# Design review: a minibinder against a DUF1735 domain-containing protein

The target was a DUF1735 domain-containing protein from Sphingobacteriaceae.

Target sequence: MKKIMILYTAMMMVFIFQACDRTEDPIYEKISDDHFPTIISNTNFVSPSVPAAGFAKGTALKIELNFISVDPVKEIQFLEKTGTADSVVIQTVPYAPAFSRAKNCDTLVYNYTVPSAPEGGTQMGVRARVVNVNGLTKDRTFTYKIKVP

Starting binder sequence: SFPNSDDPRVQAIKRKARIIVDYYRQQGGRLSRRKIRRYLRVIRENIRESFEDEPGSAGYNDAMQVLRELARILQ

Modelled complex:
Amino acid sequence: MKKIMILYTAMMMVFIFQACDRTEDPIYEKISDDHFPTIISNTNFVSPSVPAAGFAKGTALKIELNFISVDPVKEIQFLEKTGTADSVVIQTVPYAPAFSRAKNCDTLVYNYTVPSAPEGGTQMGVRARVVNVNGLTKDRTFTYKIKVP
Amino acid sequence: SFPNSDDPRVQAIKRKARIIVDYYRQQGGRLSRRKIRRYLRVIRENIRESFEDEPGSAGYNDAMQVLRELARILQ
Repeated sequence: MKKIMILYTAMMMVFIFQACDRTEDPIYEKISDDHFPTIISNTNFVSPSVPAAGFAKGTALKIELNFISVDPVKEIQFLEKTGTADSVVIQTVPYAPAFSRAKNCDTLVYNYTVPSAPEGGTQMGVRARVVNVNGLTKDRTFTYKIKVP
Repeated sequence: SFPNSDDPRVQAIKRKARIIVDYYRQQGGRLSRRKIRRYLRVIRENIRESFEDEPGSAGYNDAMQVLRELARILQ
């Protein structure tokens, strides 16, 4: 086969490929190629476990969030919901690598204190949110009541 | 126009919506019905996953407004 025929065929194949790419859908990957973070389920997400009677005011809890993300993580947010009020961010932790080889994920432990202001019986919610640099997030939550004396 | 929001989830949705609108304009305001449905589905699924367990939140409402405005633009 002559060199000119090989070169012409190669140029035609490149042109056809580029035309198909433009016709097919040139933006689909841009809007679909980002990934959500993943929260790994663990039984010690909150320690101690939530009692049926609720937590006393001022109780110290440990929240262990286990997570992994293909896309870069920006920060972890902790949010608190008091009764029917909107959730508020109570802590923002910039991402620092804390990958556990044994668990094959990142681990963050947050020391949470049950607030003193809400009345006994108030329904509380706590939300841990992994926020990627791309803006996608994943949440894990637990609820408890303020213990009635 | 798209609502202003400090919520990073809403900001991510808006960025994708702007990519879609820019492409729509580059195509002379003519996209196939299949592409329109595909793009709206991507946005809707991102909202659903981002705001799981948050019906009626301000962030969810803002994200849904972005979807509605995008749908109006693409018709």

All structures, and all verdicts on whether a change helped or hurt binding, were computed rather than measured.

## 1. A12Y, K16F, S50V

With A12Y, K16F and S50V, the design scored far below its parent, the starting binder. On the parent's helix 1, A12 sat against target G135, while K16 packed on target I31, hydrogen-bonded to its backbone and formed a salt bridge with target D34. S50 on helix 2 only grazed the target. The variant could not be placed reliably; a tyrosine may have been too large for the space beside G135.

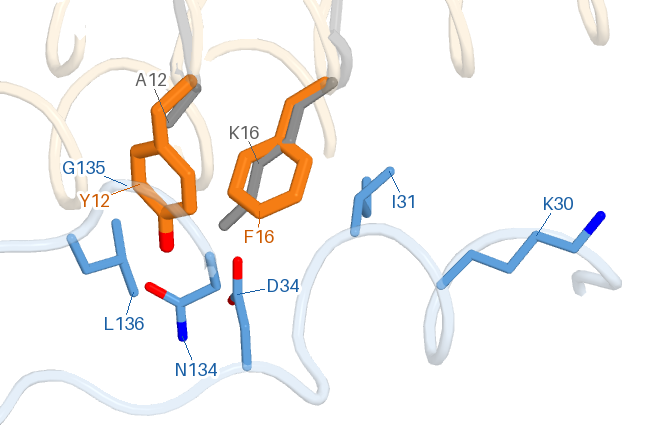
K16F and A12Y overlaid on the parent's pose, with old side chains in gray, new ones in orange and target residues, including I31, D34 and G135, in blue. Throughout, dashed lines are the polar contacts of just the one model drawn; only those that persist from model to model count as bonds in the text.

## 2. I19Q, R38Y

Pairing I19Q with R38Y put the design far behind in the prediction. I19 on helix 1 had covered target I27 and I31, and R38 on helix 2 had paired with target D25 while resting on Y28. No dependable pose emerged. Tyrosine cannot supply the positive charge that suits D25, which is one plausible cost.

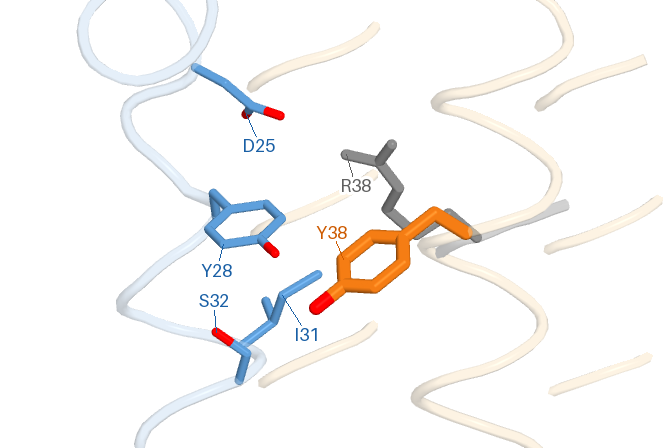
R38Y beside target D25, Y28, I31 and S32.

## 3. P8L, A12E, Y23F

The helix 1 changes P8L, A12E and Y23F together scored below the parent. L8 lost the proline's contact with target V131, and F23 kept target I27 but let go of P26. E12 brought a negative charge close to target D34. That repulsion may have helped outweigh the new packing of binder Y39 and V42 on target Y28.

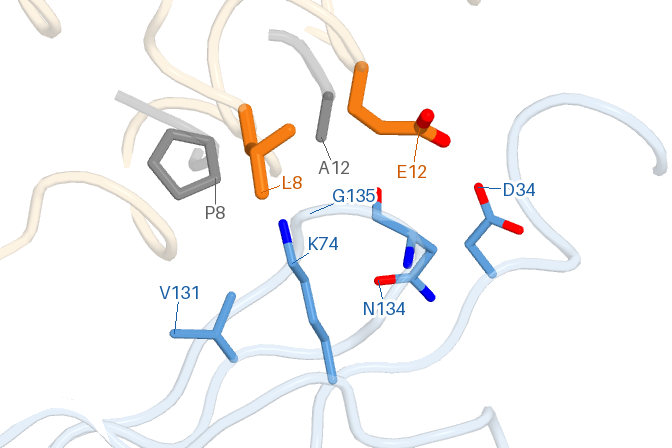
A12E and P8L with target D34, V131, N134 and G135.

## 4. R38E, E49D, D53E

A design carrying R38E, E49D and D53E came out behind. Reversing the charge at binder position 38 removed the salt bridge to target D25. Further along helix 2, the shorter D49 still touched target F36 but no longer paired with K138. New bridges, from binder E53 to target R127 and from binder R34 to target D21, apparently did not compensate.

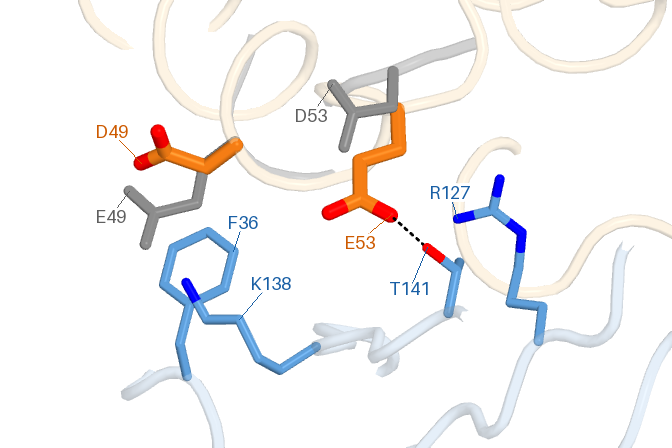
E49D and D53E near target F36, R127 and K138.

## 5. R15Y, K16M, I20Y

Changing helix 1 with R15Y, K16M and I20Y left the design far below the parent. R15 had hydrogen-bonded to the backbone of target N134, K16 had paired with target D34, and I20 had lain against target I27 and I31. The new complex was too uncertain to interpret. Lost polar contacts and crowding by Y20 were both possible causes.

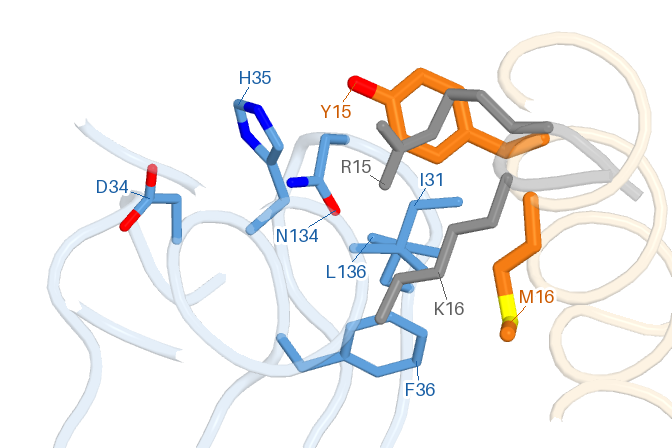
K16M and R15Y among target I31, D34, H35, F36 and N134.

## 6. I19W, R38H, V42I

The combination of I19W, R38H and V42I fell far behind in the prediction. Binder I19 and V42 had approached target I31 from helix 1 and helix 2 respectively, and both became larger. Histidine, being mostly neutral, would be a poor substitute for arginine opposite target D25. Without a trustworthy pose, the effects of size and charge could not be told apart.

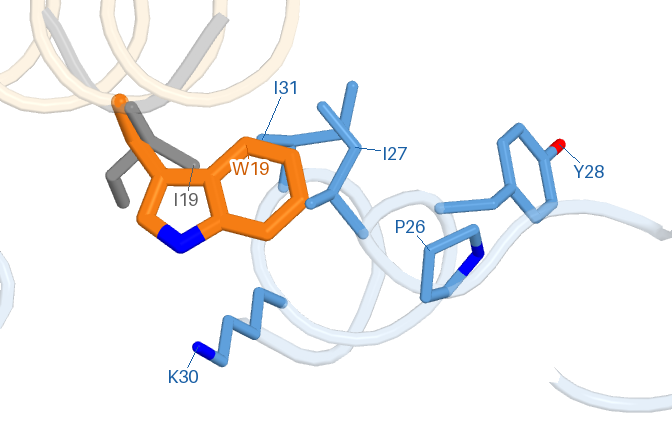
I19W superimposed on the parent's pose near target I27, K30 and I31.

## 7. I20T, E52K

I20T with E52K scored below the parent. The smaller, more polar T20 held on to target I27 but lost I31. In the binder's loop, E52 had only brushed target R127, whereas K52 sat near the like charge of target K138. Thinner hydrophobic packing and added repulsion could each have contributed, even though binder V42 gained contact with target Y28.

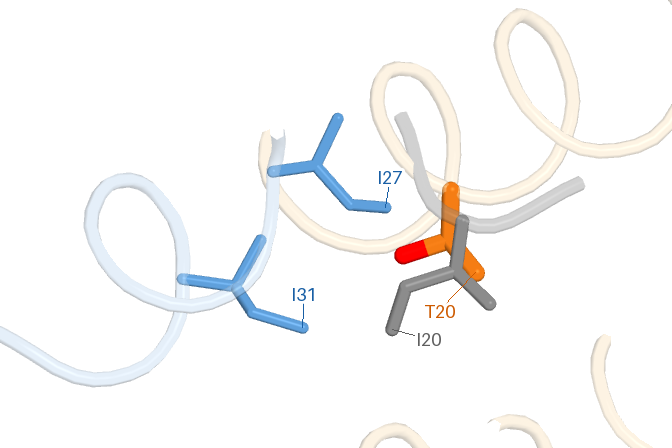
I20T next to target I27 and I31.

## 8. K16F, D22E

The design with K16F and D22E came out far behind. F16 packed against target I31, F36 and L136, giving up the lysine's backbone hydrogen bond and its salt bridge to target D34. Binder A12 and N46 gained contacts, while P8 left target V131 and E49 left target F36. Binder position 22 made no lasting contact in either form, so the phenylalanine was the likelier cause: in this setting, its packing seemed not to repay what was lost.

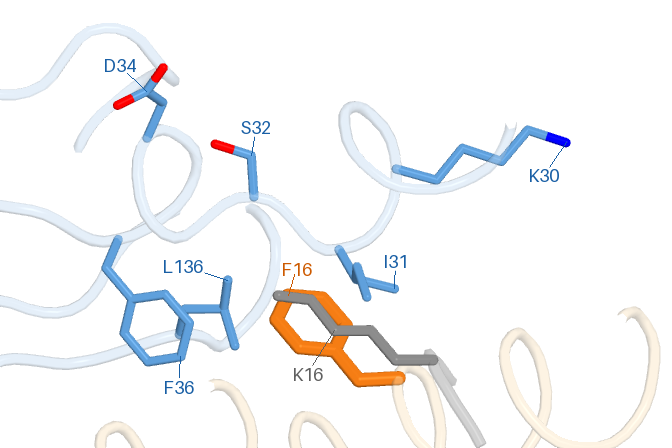
K16F with target I31, D34, F36 and L136.

## 9. R15E, E54R

Two charge reversals, R15E and E54R, scored far below the parent. Binder R15 had bonded to the backbone of target N134, and the loop residue E54 had formed salt bridges with target R127 and R129. An arginine facing that basic pair would be expected to repel it, although the prediction gave no firm arrangement in which to check this.

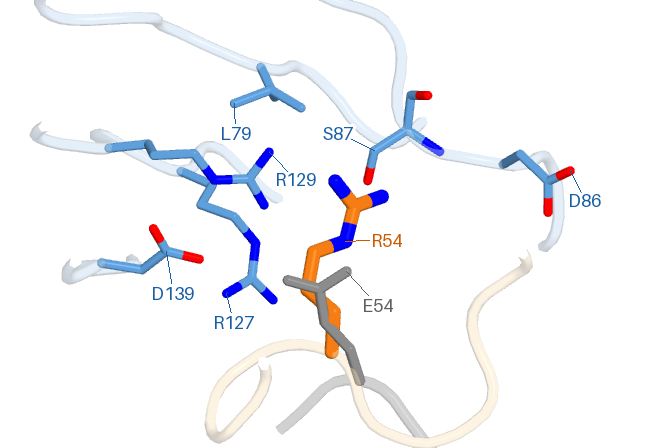
E54R laid onto the parent's pose by target R127, R129 and D139.

## 10. I20R, Y39A, E49N

After I20R, Y39A and E49N, the design landed far behind in the prediction. Y39 on helix 2 had hydrogen-bonded to target D25 and packed against D25, I27 and I31, work that alanine is too small to do. R20 put a charge where isoleucine had met hydrophobic residues, and N49 removed the charge facing target K138. Any of these might explain why no convincing complex was found.

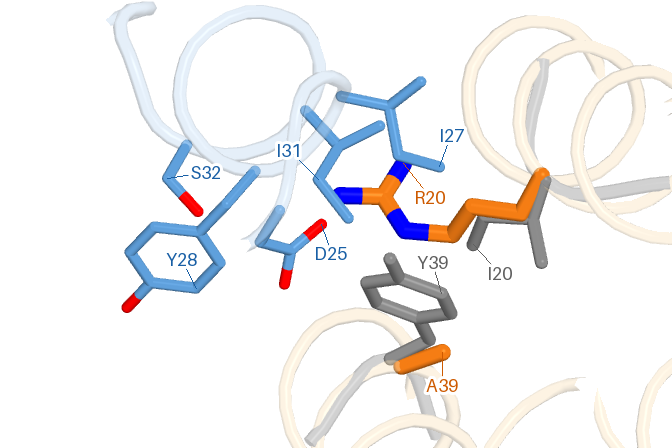
Y39A and I20R overlaid on the parent's pose with target D25, I27, Y28 and I31.

## 11. P8V, R9W, E52K

P8V, R9W and E52K together scored far below the parent. At the start of helix 1, P8 had rested on target V131, and R9 on target T137, close to the positive charge of target R129. Tryptophan would remove that repulsion but may have been too bulky against the target strand. The binder's placement was unresolved, so this remained a guess.

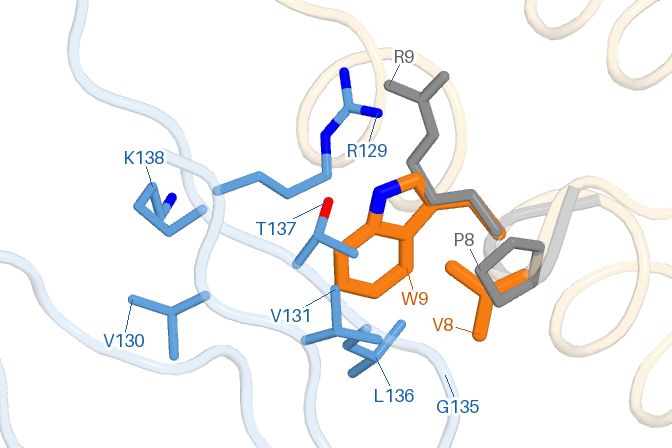
R9W and P8V placed on the parent's pose near target R129, V131 and T137.

## 12. K35N, V42W, S50V

The helix 2 changes K35N, V42W and S50V came out far behind. K35 had reached the backbone of target E24 and leaned on D25, while V42 had touched target I31. Asparagine may have been too short, or tryptophan too large, and valine at binder position 50 is a modest helix former. There was no credible pose to distinguish these ideas.

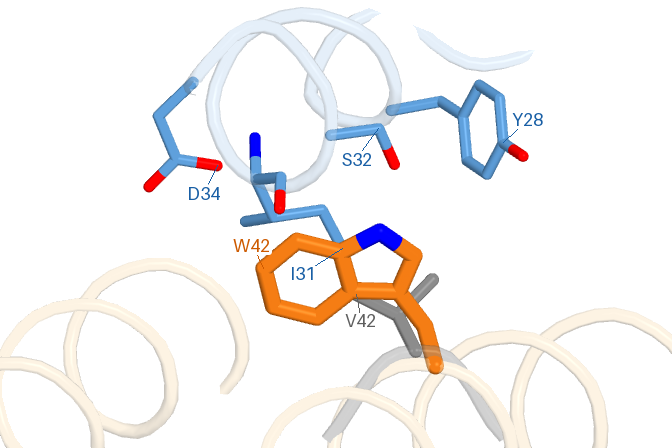
V42W superimposed on the parent's pose beside target Y28, I31 and S32.

## 13. V42M, E49I, E54I

With V42M, E49I and E54I, the design scored far below the parent. M42 extended the valine's contact with target I31 to Y28 and S32. However, I49 lost the salt bridge to target K138, I54 lost those to target R127 and R129, and binder K16 parted from target D34. These electrostatic losses probably outweighed the broader packing.

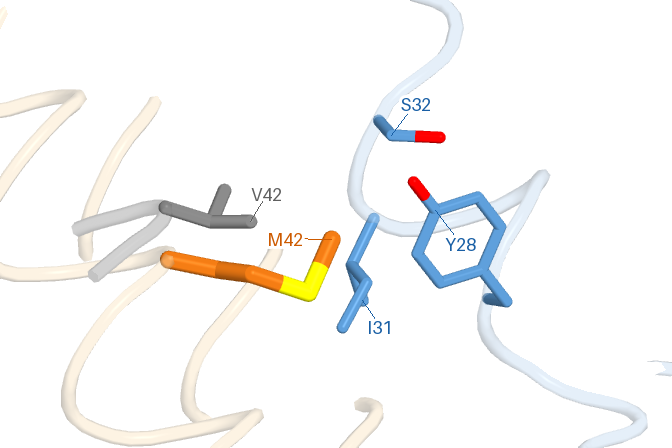
V42M against target Y28, I31 and S32.

## 14. K16F, K35R, V42F

Combining K16F, K35R and V42F left the design far behind in the prediction. Binder K16 and V42 had both touched target I31, so two rings were introduced around one residue as the bridge to target D34 was removed. R35 preserved the charge near target E24 and D25. Crowding was conceivable, but the modelled complex was too doubtful to show a cause.

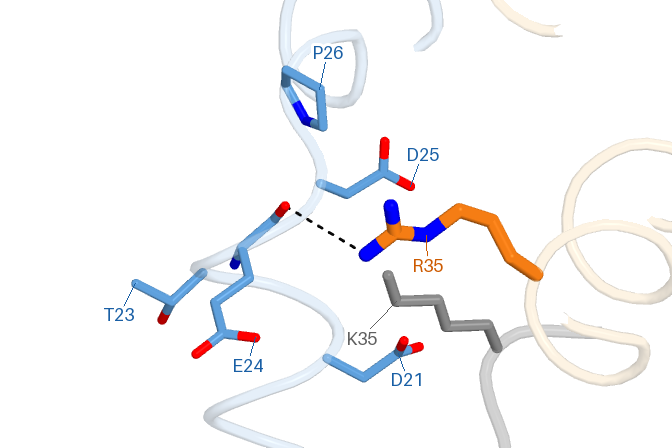
K35R near target D21, E24 and D25.

## 15. I19D, V42F

I19D with V42F scored above the parent, and both changes were carried forward. D19 traded hydrophobic contact with target I27 and I31 for packing and a salt bridge with target K30. F42 spread across target Y28, I31 and S32, where valine had reached only I31.

Elsewhere, binder R9 paired with target D139, Y39 moved from target I31 to Y28, and N46 met target F36, while binder P8 and K35 lost some packing. A broad ring on the target helix and a complementary charge beside it plausibly helped, but neither change was tested alone.

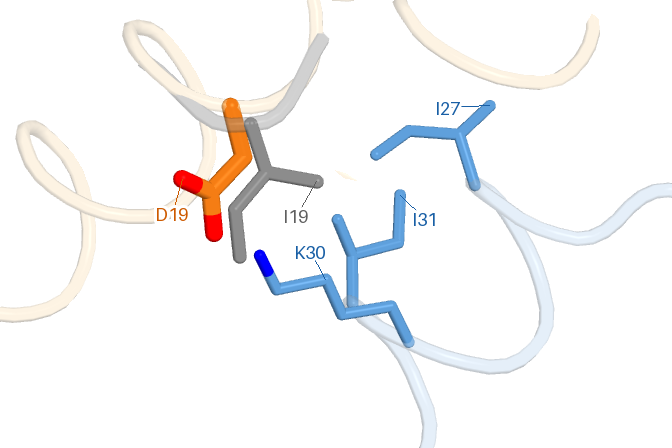
I19D with target I27, K30 and I31.

## 16. E49H, E54Q

Made on the new parent, E49H and E54Q came out behind. H49 stayed on target F36 but lost the salt bridge to K138. Q54 still lay against target R127 and gained a hydrogen bond to D139, yet gave up the bridges to R127 and R129. Binder D19 also lost its packing on target K30. As in design 13, this pose seemed to prefer acids opposite the target's basic patch.

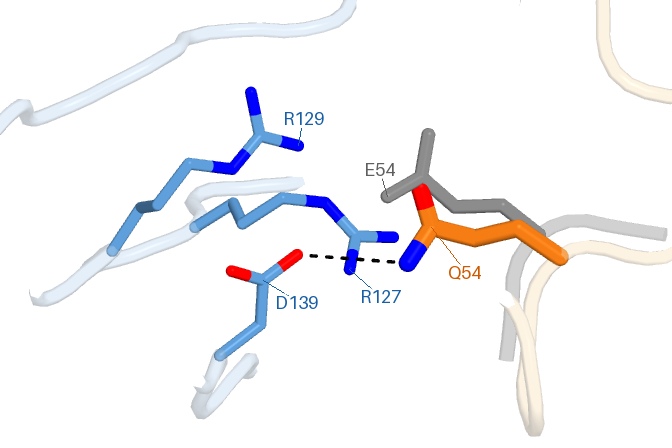
E54Q facing target R127, R129 and D139.

## 17. D7E, K16F, S50Q

The design with D7E, K16F and S50Q came out far ahead in the prediction and became the parent. The binder shifted on the target, and F16 settled among target Y28, I31, S32, H35 and F36, a largely aromatic and hydrophobic site suited to a phenyl ring. Where S50 had hardly reached the target, the longer Q50 packed on target F36 and L136 and hydrogen-bonded to both the backbone and side chain of T137. Binder R9 moved away from target R129, T137 and D139 onto G135 and L136. Binder position 7, in a loop, had no persistent contact before or after.

K16F had also appeared in designs 1, 8 and 14, the last of these alongside F42, and all had fallen far behind. Its value here may therefore have depended on Q50, D19 or the shifted pose.

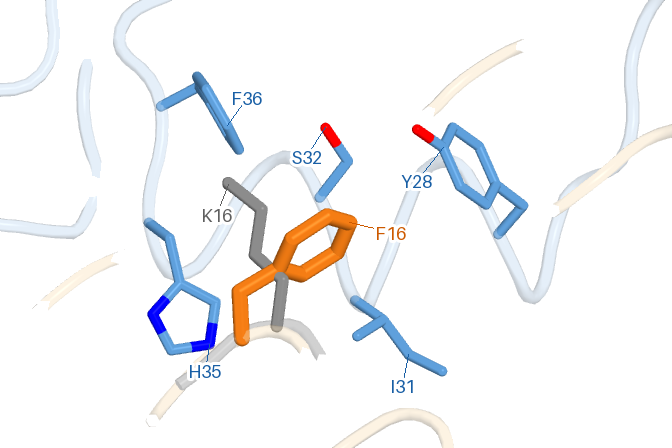
K16F among target Y28, I31, S32, H35 and F36, with the old binder laid onto the new pose.

## 18. P8Y, R15T

P8Y and R15T took the design far below the parent. Both original helix 1 residues had only skimmed the target, P8 at N134 and R15 at H35 and N134, yet the variant had no reliable pose. Such light contacts did not explain so large a drop.

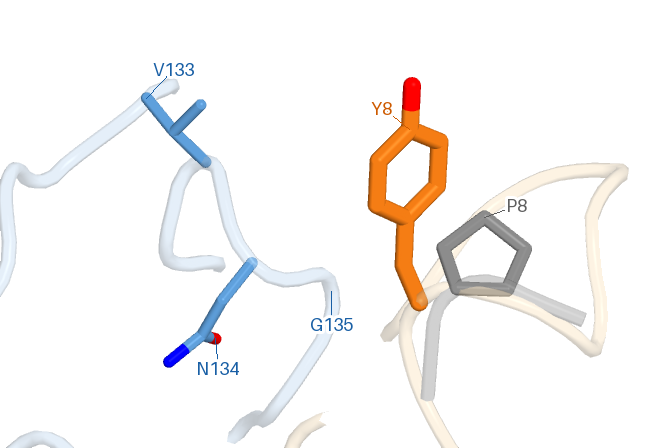
P8Y overlaid on the parent's pose near target V133, N134 and G135.

## The best design and what the predictions favor

Design 17 was the best overall, scoring far above the start with a confidently predicted interface. It carried D7E, K16F, I19D, V42F and S50Q.

Final binder sequence: SFPNSDEPRVQAIKRFARDIVDYYRQQGGRLSRRKIRRYLRFIRENIREQFEDEPGSAGYNDAMQVLRELARILQ

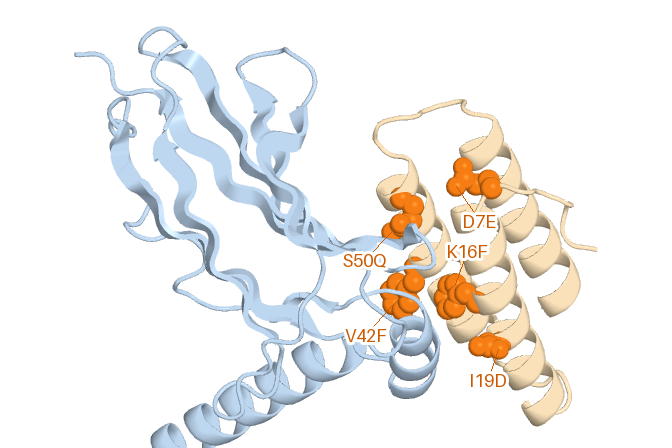
The whole final complex, with the target in pale blue, the binder in pale orange and side chains that differ from the start as orange spheres.

The predictions favor a hydrophobic, aromatic face against target I27, Y28, I31 and F36. In the best design, binder F16 lay at its center, supported by I20, Y23, Y39, F42 and I43. Binder R9, a small A12 and I13 covered the neighboring stretch of target N134 to L136.

Around that face, they favor matched polar groups: binder R38 and Y39 toward target D25, N46 toward target Y28, Q50 toward target T137, and an acidic loop residue toward target R127. That acid was E54 in the starting pose and E52 in the final one. Binder D19 ended up hydrogen-bonded to target H35 but close to the like charge of target D34, so its ideal side chain is less certain.

They disfavor designs that replace binder R38, R15 or I20, shrink Y39, put bulk or negative charge at position 12, or remove the acids facing the target's basic patch. Every design combined changes, so these warnings apply to combinations. As K16F showed, a side chain that comes out behind in one background can be central to the predicted interface in another.